The starting design is a helical minibinder of 71 residues, directed against an EthD family reductase from Chitinophaga.

Target: MKTTLSLVLLSIGFLFSCQQQPPAVSSNSSVSVNSSDSTDSPVTRKGMIKVTILYPYSEGKHFDMHYYEHTHMPLVATLMGDSLKAVKIDKGIASGRPGEPLPFAAIGYLYFERLSAYENALAPYADTIRKDIAKYTDIIPVIQVSEVLQ

Starting design: MDKIEQAIKILHEVGEKNPEIKRPAFFVMIALFSVGNEEELIKTLKEAYKLSEKHKDELAEYLKKVEELFQ

Co-folded model of the target and the binder:
Amino acid sequence: MKTTLSLVLLSIGFLFSCQQQPPAVSSNSSVSVNSSDSTDSPVTRKGMIKVTILYPYSEGKHFDMHYYEHTHMPLVATLMGDSLKAVKIDKGIASGRPGEPLPFAAIGYLYFERLSAYENALAPYADTIRKDIAKYTDIIPVIQVSEVLQ
Amino acid sequence: MDKIEQAIKILHEVGEKNPEIKRPAFFVMIALFSVGNEEELIKTLKEAYKLSEKHKDELAEYLKKVEELFQ
């Protein structure tokens, strides 16, 4: 009984430490006054939180890019509301190594002012968004949360 | 009776009721997007028990519900 909890404690302790470094402690007010951004990317600023959703390429798995671009990501944007500052979508076209398959079929990017904005916006709709993934792919995504440095 | 759905709901409720673990619970919830089978789901939810080291008394009921999803 208690030995099972000890095994879990090791894994979560690492994740807990990473989660104690919220760049989102900075308010969004300082970012919103930053007009140094170019007109083609005004919401991509240092200190924002970028959520990257990577879909690893695998032979025999499918990825419906049209549904992802025109249905899934618009659904995500609707559910995230004003907290979501930008959405980007990439279609994989080539590996950087000759003769190798794509590393990723697709990559999505979600931008938030701070980590708490992502947390509060996603948590109520996490299961809804998760269930919609099966409608466009059987690829298991890899999710990374990053701080924008430039 | 999607077990991942139930796990997500439990983690959301735990985070809403326990602000000190809201962020750790959220990242366990995000990890559930990347589980491909029940074995990986169990491993991911065992990570949730690390939340109990600091808040064991308040979390025990909710983590027991999570554990019951696999028995």
């Amino acid at each position: 009984m208690k030995t099972t909890l000890s095994l879990v404690l090791l894994s979560i302790g690492f994740l807990f430490s990473c989660q104690q470094q919220p760049p989102a402690v900075s308010s969004n007010s300082s970012v919103s006054v930053n007009s140094s951004d170019s007109t083609d990317s005004p919401v991509t600023r240092k200190g924002m939180i970028k959520v990257t959703i990577l879909y690893p390429y695998s032979e025999g798995k499918h990825f419906d890019m049209h549904y992802y671009e025109h249905t899934h990501m618009p659904l995500v944007a609707t559910l995230m509301g004003d907290s979501l500052k930008a959405v980007k979508i990439d279609k994989g076209i080539a590996s950087g190594r000759p003769g190798e398959p794509l590393p990723f079929a697709a990559i999505g990017y979600l931008y938030f002012e701070r980590l708490s904005a992502y947390e509060n916006a996603l948590a109520p709709y996490a299961d809804t968004i998760r269930k919609d993934i099966a409608k466009y792919t059987d690829i298991i995504p890899v999710i990374q949360v990053s701080e924008v440095l430039q | 009776m999607d077990k991942i759905e139930q796990a997500i709901k439990i983690l959301h409720e735990v985070g809403e009721k326990n602000p000190e673990i809201k962020r750790p619970a959220f990242f366990v919830m995000i990890a559930l997007f990347s589980v491909g089978n029940e074995e990986e789901l169990i491993k991911t939810l065992k990570e949730a028990y690390k939340l109990s080291e600091k808040h064991k008394d308040e979390l025990a009921e909710y983590l027991k519900k999570v554990e019951e999803l696999f028995q």

All structures and outcomes here are computed predictions, and no binding has been measured. Binder helices 1 and 2 lie against the target's helical stretch from Leu115 to Ile133. Binder Phe26 rests on target Tyr118, Glu119 and Leu122, and binder Phe33 on Ala126, Ile129, Arg130, Ile133 and Ile143. Salt bridges join binder Asp2, Glu5 and Arg23 to target Arg130, Lys131 and Glu119, respectively. Helix 3 leans on the target's N-terminal segment.

The first mutant combines Phe26Tyr, Glu47Lys and Leu51Gln, and predicted binding is greatly reduced. The complex has no reliable placement. A hydroxyl at position 26 may fit poorly beside target Leu122, but both helix 3 residues that touched target Ile12 change too.

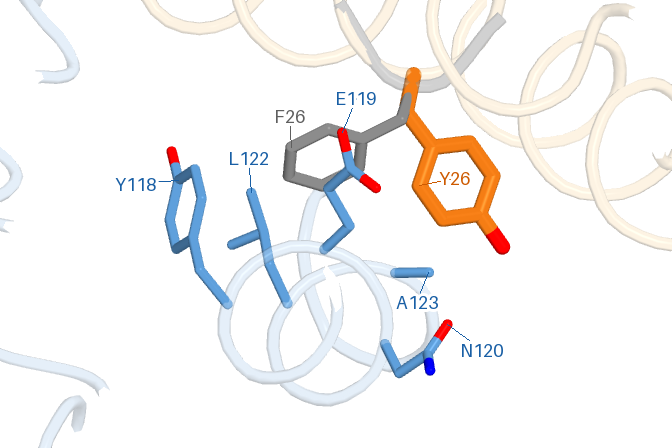
Phe26Tyr beside target Tyr118, Glu119 and Leu122, with the old side chain gray, the new one orange and target residues blue. Only one of the repeated predictions is pictured each time, with dashes for its possible hydrogen bonds; a bond that most other predictions lack is treated as absent in the text.

With Glu53Lys alone, predicted affinity increases. Glu53, in helix 3, lay against target Leu9, whereas the lysine has no lasting contact. The binder shifts, bringing its Leu51 onto target Leu9 and its Glu47 onto target Leu5. The gain may come from this repositioning. This mutant becomes the running best.

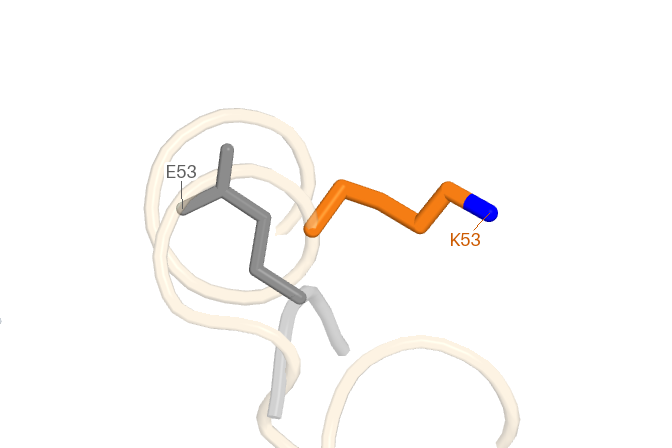
Glu53Lys, with the old binder overlaid on the new pose and no target residue near enough to draw.

Pro24Arg, Leu32Gln and Phe33Glu, all in helix 2, send computed binding sharply down. No dependable pose emerges. Pro24 and Leu32 had little contact, so the likeliest cause is the charge replacing Phe33 in a largely nonpolar patch of the target.

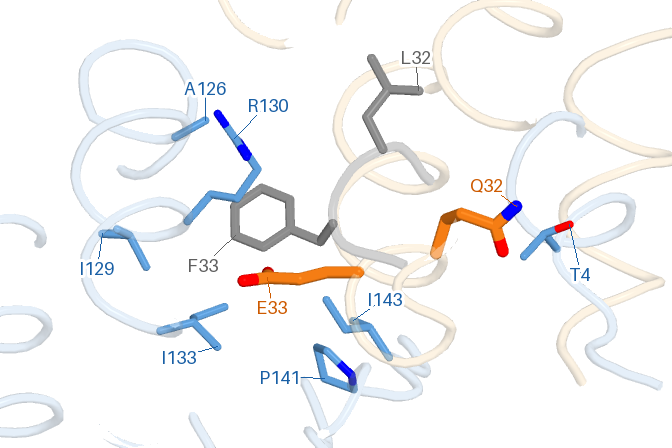
Phe33Glu and Leu32Gln, overlaid on the earlier pose, near target Ile129, Arg130, Ile133 and Ile143.

The mutant carrying Glu5Asp, Phe27Leu and Leu32Lys ranks far lower. Its position on the target is uncertain. The shorter aspartate may not reach target Lys131, leucine may cover target Leu115 less well, and Lys32 could be repelled by target Arg130.

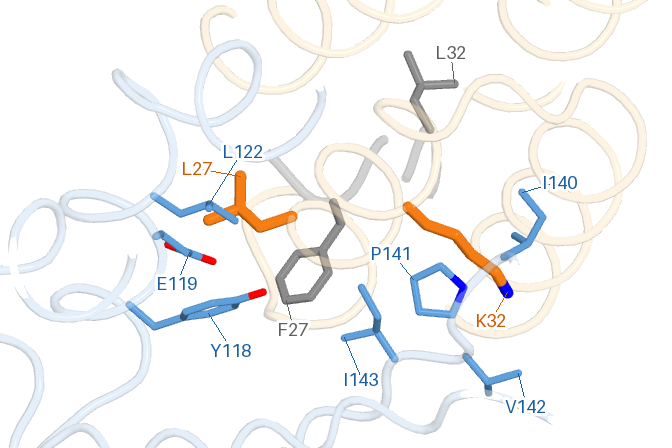
Phe27Leu and Leu32Lys, with target residues including Tyr118, Leu122 and Ile143.

For Lys22Arg, Phe27Tyr and Gly36Ala, predicted binding is reduced. Arg22 keeps the hydrogen bond to target Asn120, and Ala36, in a loop, sits more fully on target Ile140. Tyr27 leaves target Leu115 to hydrogen-bond with Glu119, the pose moves, and the newly gained helix 3 contacts disappear. The added polar bond apparently does not repay the lost packing.

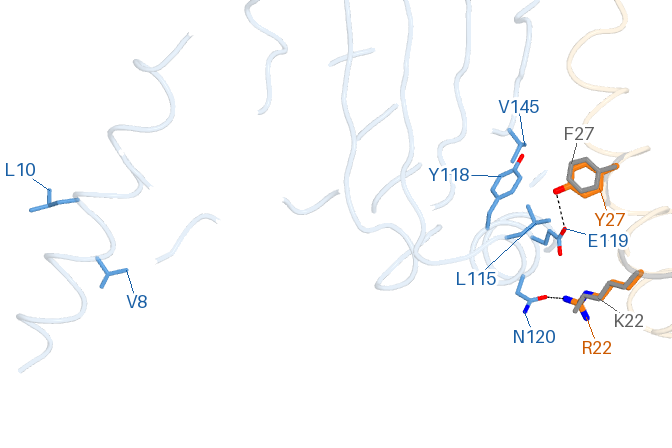
Phe27Tyr and Lys22Arg near target Leu115, Glu119 and Asn120.

A mutant with His12Ala, Pro24Tyr and Val28Ile is expected to be a much weaker binder. His12, in helix 1, covered target Ala123 and Pro124, while alanine only grazes Ala123. Neither Tyr24 nor Ile28 holds a contact, and helix 3 loses its packing on target Leu5 and Leu9. Position 12 may need bulk, although this mutation is not isolated.

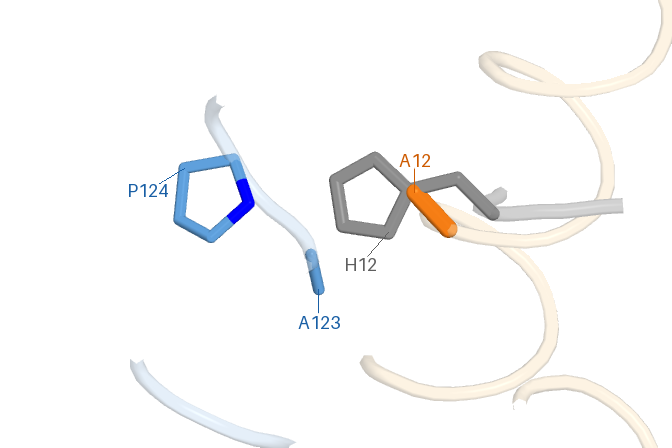
His12Ala opposite target Ala123 and Pro124.

Predicted affinity decreases steeply with Glu5Ala, Phe26Met and Ala48Glu. The binder cannot be placed with confidence. Alanine cannot form the salt bridge to target Lys131, methionine lacks the flat ring that lay on Tyr118 and Leu122, and Glu48 puts a charge near target Val8. Any of these could contribute.

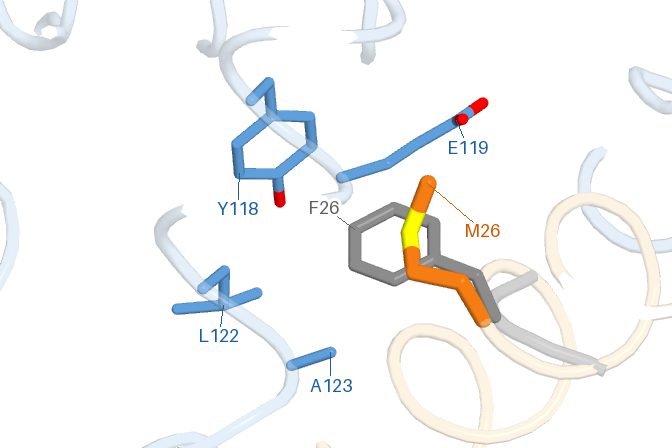
Phe26Met, overlaid on the earlier pose, by target Tyr118, Glu119, Leu122 and Ala123.

Lys9His, Pro24Gln and Phe27Ile together rank lower. Binder position 9 stays off the interface, while Gln24 gains packing on target Phe16 and a hydrogen bond to Gln19. Ile27 trades target Leu115 for Ile12 and Leu15. New contacts with the N-terminal segment thus seem a poor substitute for the one with Leu115.

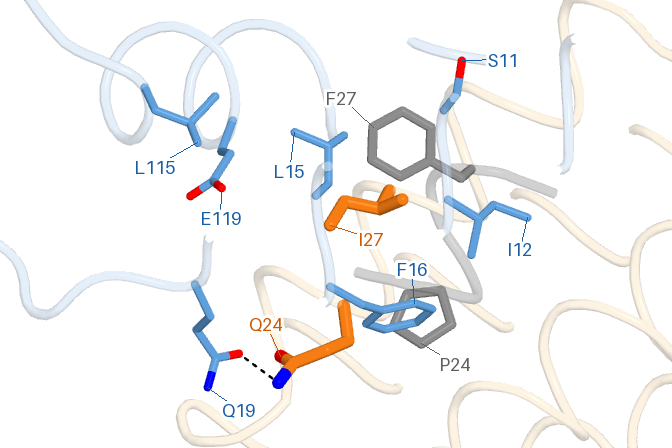
Phe27Ile and Pro24Gln among target Ile12, Leu15, Phe16, Gln19 and Leu115.

The single mutation Met29Lys makes computed binding go down sharply. Met29, in helix 2, packed on target Ala123, which lysine only brushes. The pose shifts, binder His12 loses target Pro124, and helix 3 loses Leu5 and Leu9. This small nonpolar surface probably offers nothing to compensate a charge.

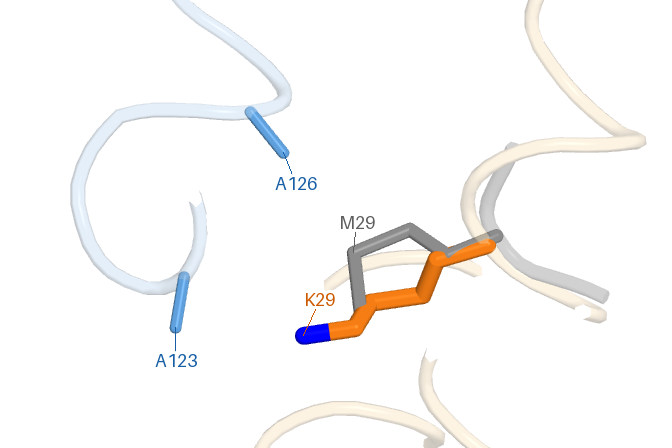
Met29Lys beside target Ala123 and Ala126.

With Arg23Glu, Phe26Leu and Phe27Thr, predicted binding is heavily reduced. No convincing complex is modelled. Position 23 now carries the same charge as its former partner, target Glu119, and both neighboring rings are gone, so repulsion and poorer packing plausibly combine.

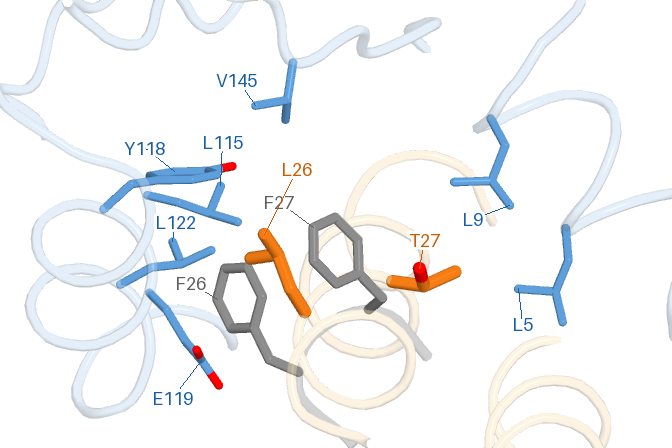
Phe27Thr and Phe26Leu near target Leu115, Tyr118, Glu119 and Leu122.

The combination of Met1Gln, Lys22Thr and Phe26Arg ranks much lower. Its pose is undetermined. Met1 had no stable contact, but threonine may be too short to reach target Asn120, and arginine brings a charge to where Phe26 met Leu122 and Ala123.

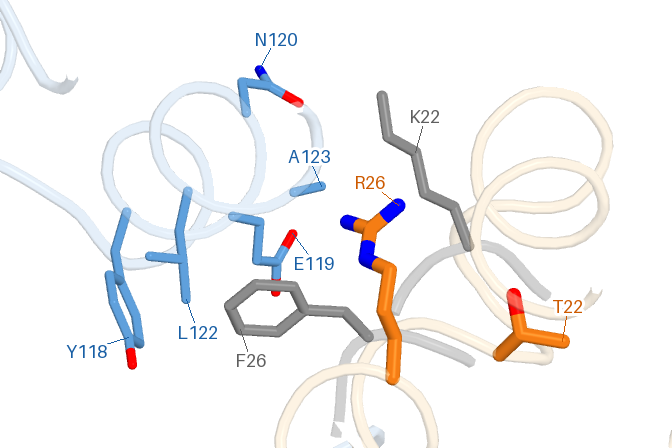
Phe26Arg and Lys22Thr, overlaid on the earlier pose, near target Asn120, Leu122 and Ala123.

Phe26Asp, Ala48Ile and Leu51Met bring a large decrease in predicted affinity. The binder has no well-defined position. Aspartate removes the ring and places an acid near target Glu119, though the helix 3 mutations beside target Val8 may also matter.

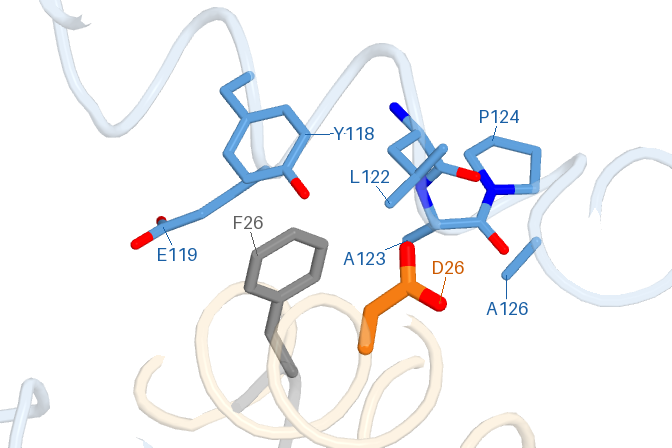
Phe26Asp, overlaid on the earlier pose, facing target Tyr118, Glu119 and Leu122.

The mutant with His12Phe, Phe33Met and Tyr49Arg is expected to be a stronger binder. Phe12 covers target Ala123 and Pro124 as histidine did, with a less polar ring that may suit them better. Met33 keeps target Ala126, Ile129 and Arg130 but gives up Ile133 and Ile143. Position 49 has no persistent contact before or after. The credit cannot be divided, and all three are carried into the new running best.

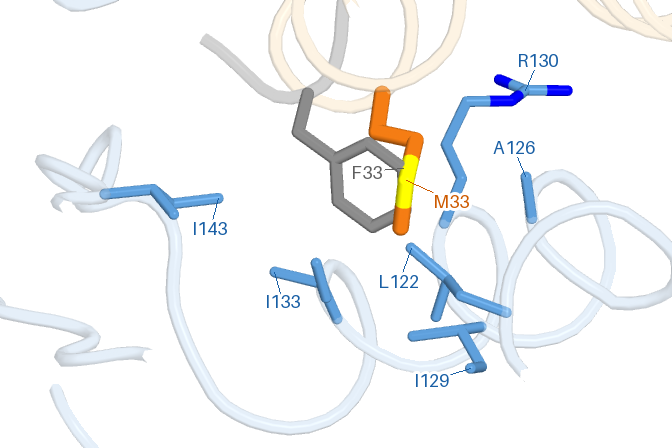
Phe33Met among target Ala126, Ile129, Arg130, Ile133 and Ile143.

Computed binding goes far down with Asp2Glu, Ala31His and Met33Glu. Glu2 preserves the salt bridge to target Arg130, and His31 leaves target Val8 and scarcely meets Ile143. Glu33 forms its own salt bridge to Arg130 but loses Ala126 and Ile129, and in the shifted pose binder Ile30 comes off target Leu122. Nonpolar packing appears worth more here than an ion pair.

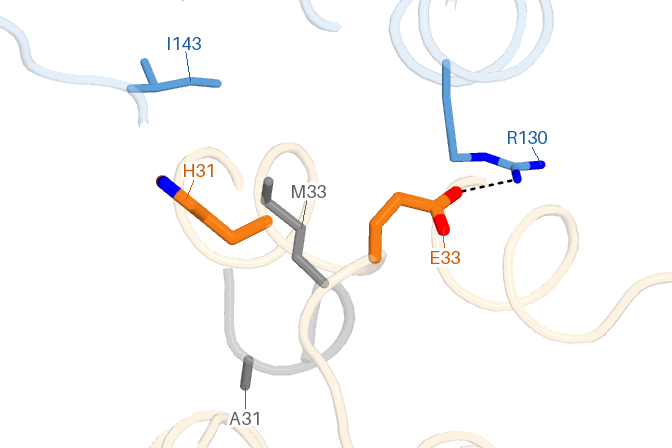
Met33Glu and Ala31His near target Arg130 and Ile143, with the old binder overlaid on the new pose.

For Glu5Lys, Phe12Glu and Phe27Pro, predicted affinity decreases greatly. No trustworthy pose is found. Lys5 would face the like charge of target Lys131, Glu12 would sit on a nonpolar surface, and proline may distort helix 2 while removing the ring from target Leu115 and Val145.

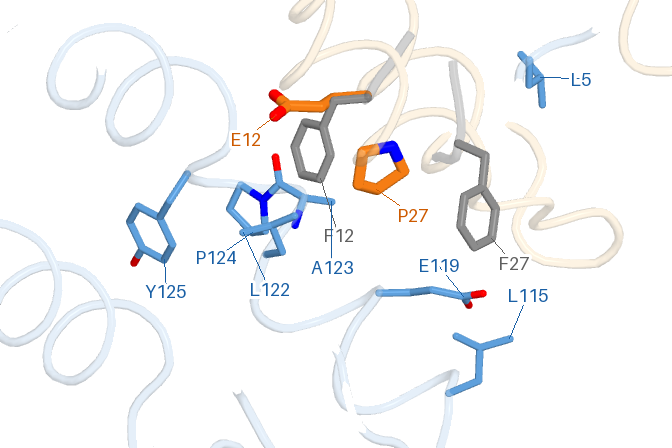
Phe27Pro and Phe12Glu, overlaid on the earlier pose, near target Leu115, Ala123 and Pro124.

With Glu20Lys, Ile30Val and Glu67Ile, predicted binding is improved. Loop position 20 and helix 4 position 67 make no sustained contact before or after. Val30 touches target Leu122 and Ile143 more lightly than isoleucine did, while binder Met33 gains Leu122. The smaller residue may make room for the methionine, but the contacts do not clearly explain the gain. This mutant becomes the running best.

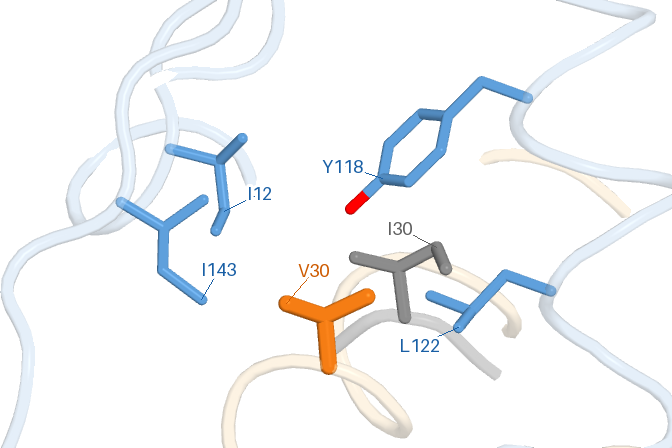
Ile30Val beside target Tyr118, Leu122 and Ile143.

The best design overall carries His12Phe, Glu20Lys, Ile30Val, Phe33Met, Tyr49Arg, Glu53Lys and Glu67Ile. It ranks far higher than the start, with a confidently predicted interface.

Final design: MDKIEQAIKILFEVGEKNPKIKRPAFFVMVALMSVGNEEELIKTLKEARKLSKKHKDELAEYLKKVIELFQ

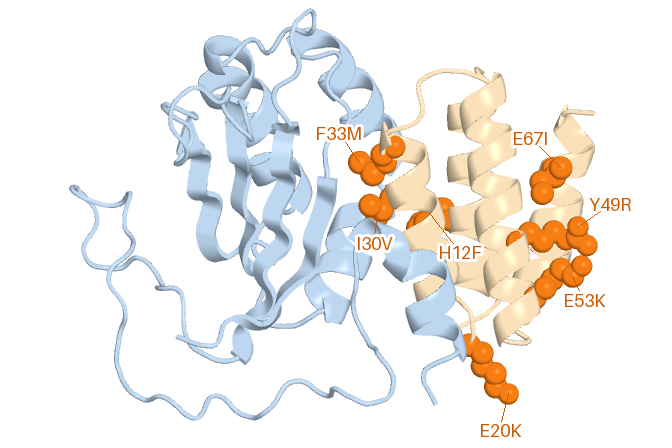
The final complex, with the target pale blue, the binder pale orange and side chains that differ from the start as orange spheres.

The predictions favor a nonpolar face on helices 1 and 2, laid along the target's helical stretch. Binder Phe26 covers target Tyr118 and Leu122, and Phe27 covers Leu115. Every mutant replacing either ring ranks lower, though always alongside other mutations. Position 12 suits a large ring over target Ala123 and Pro124, position 29 a methionine on Ala123, and position 33 a methionine or phenylalanine over Ala126 and Ile129, while position 30 accepts valine. Around this core, the best design keeps binder Asp2, Glu5, Lys22 and Arg23 paired with target Arg130, Lys131, Asn120 and Glu119, and it needs no steady helix 3 contact. The predictions disfavor lysine at position 29 most directly. Less certainly, they disfavor charges at 12, 26 and 33, reversed charges at 5 and 23, and trading nonpolar packing for an extra polar bond.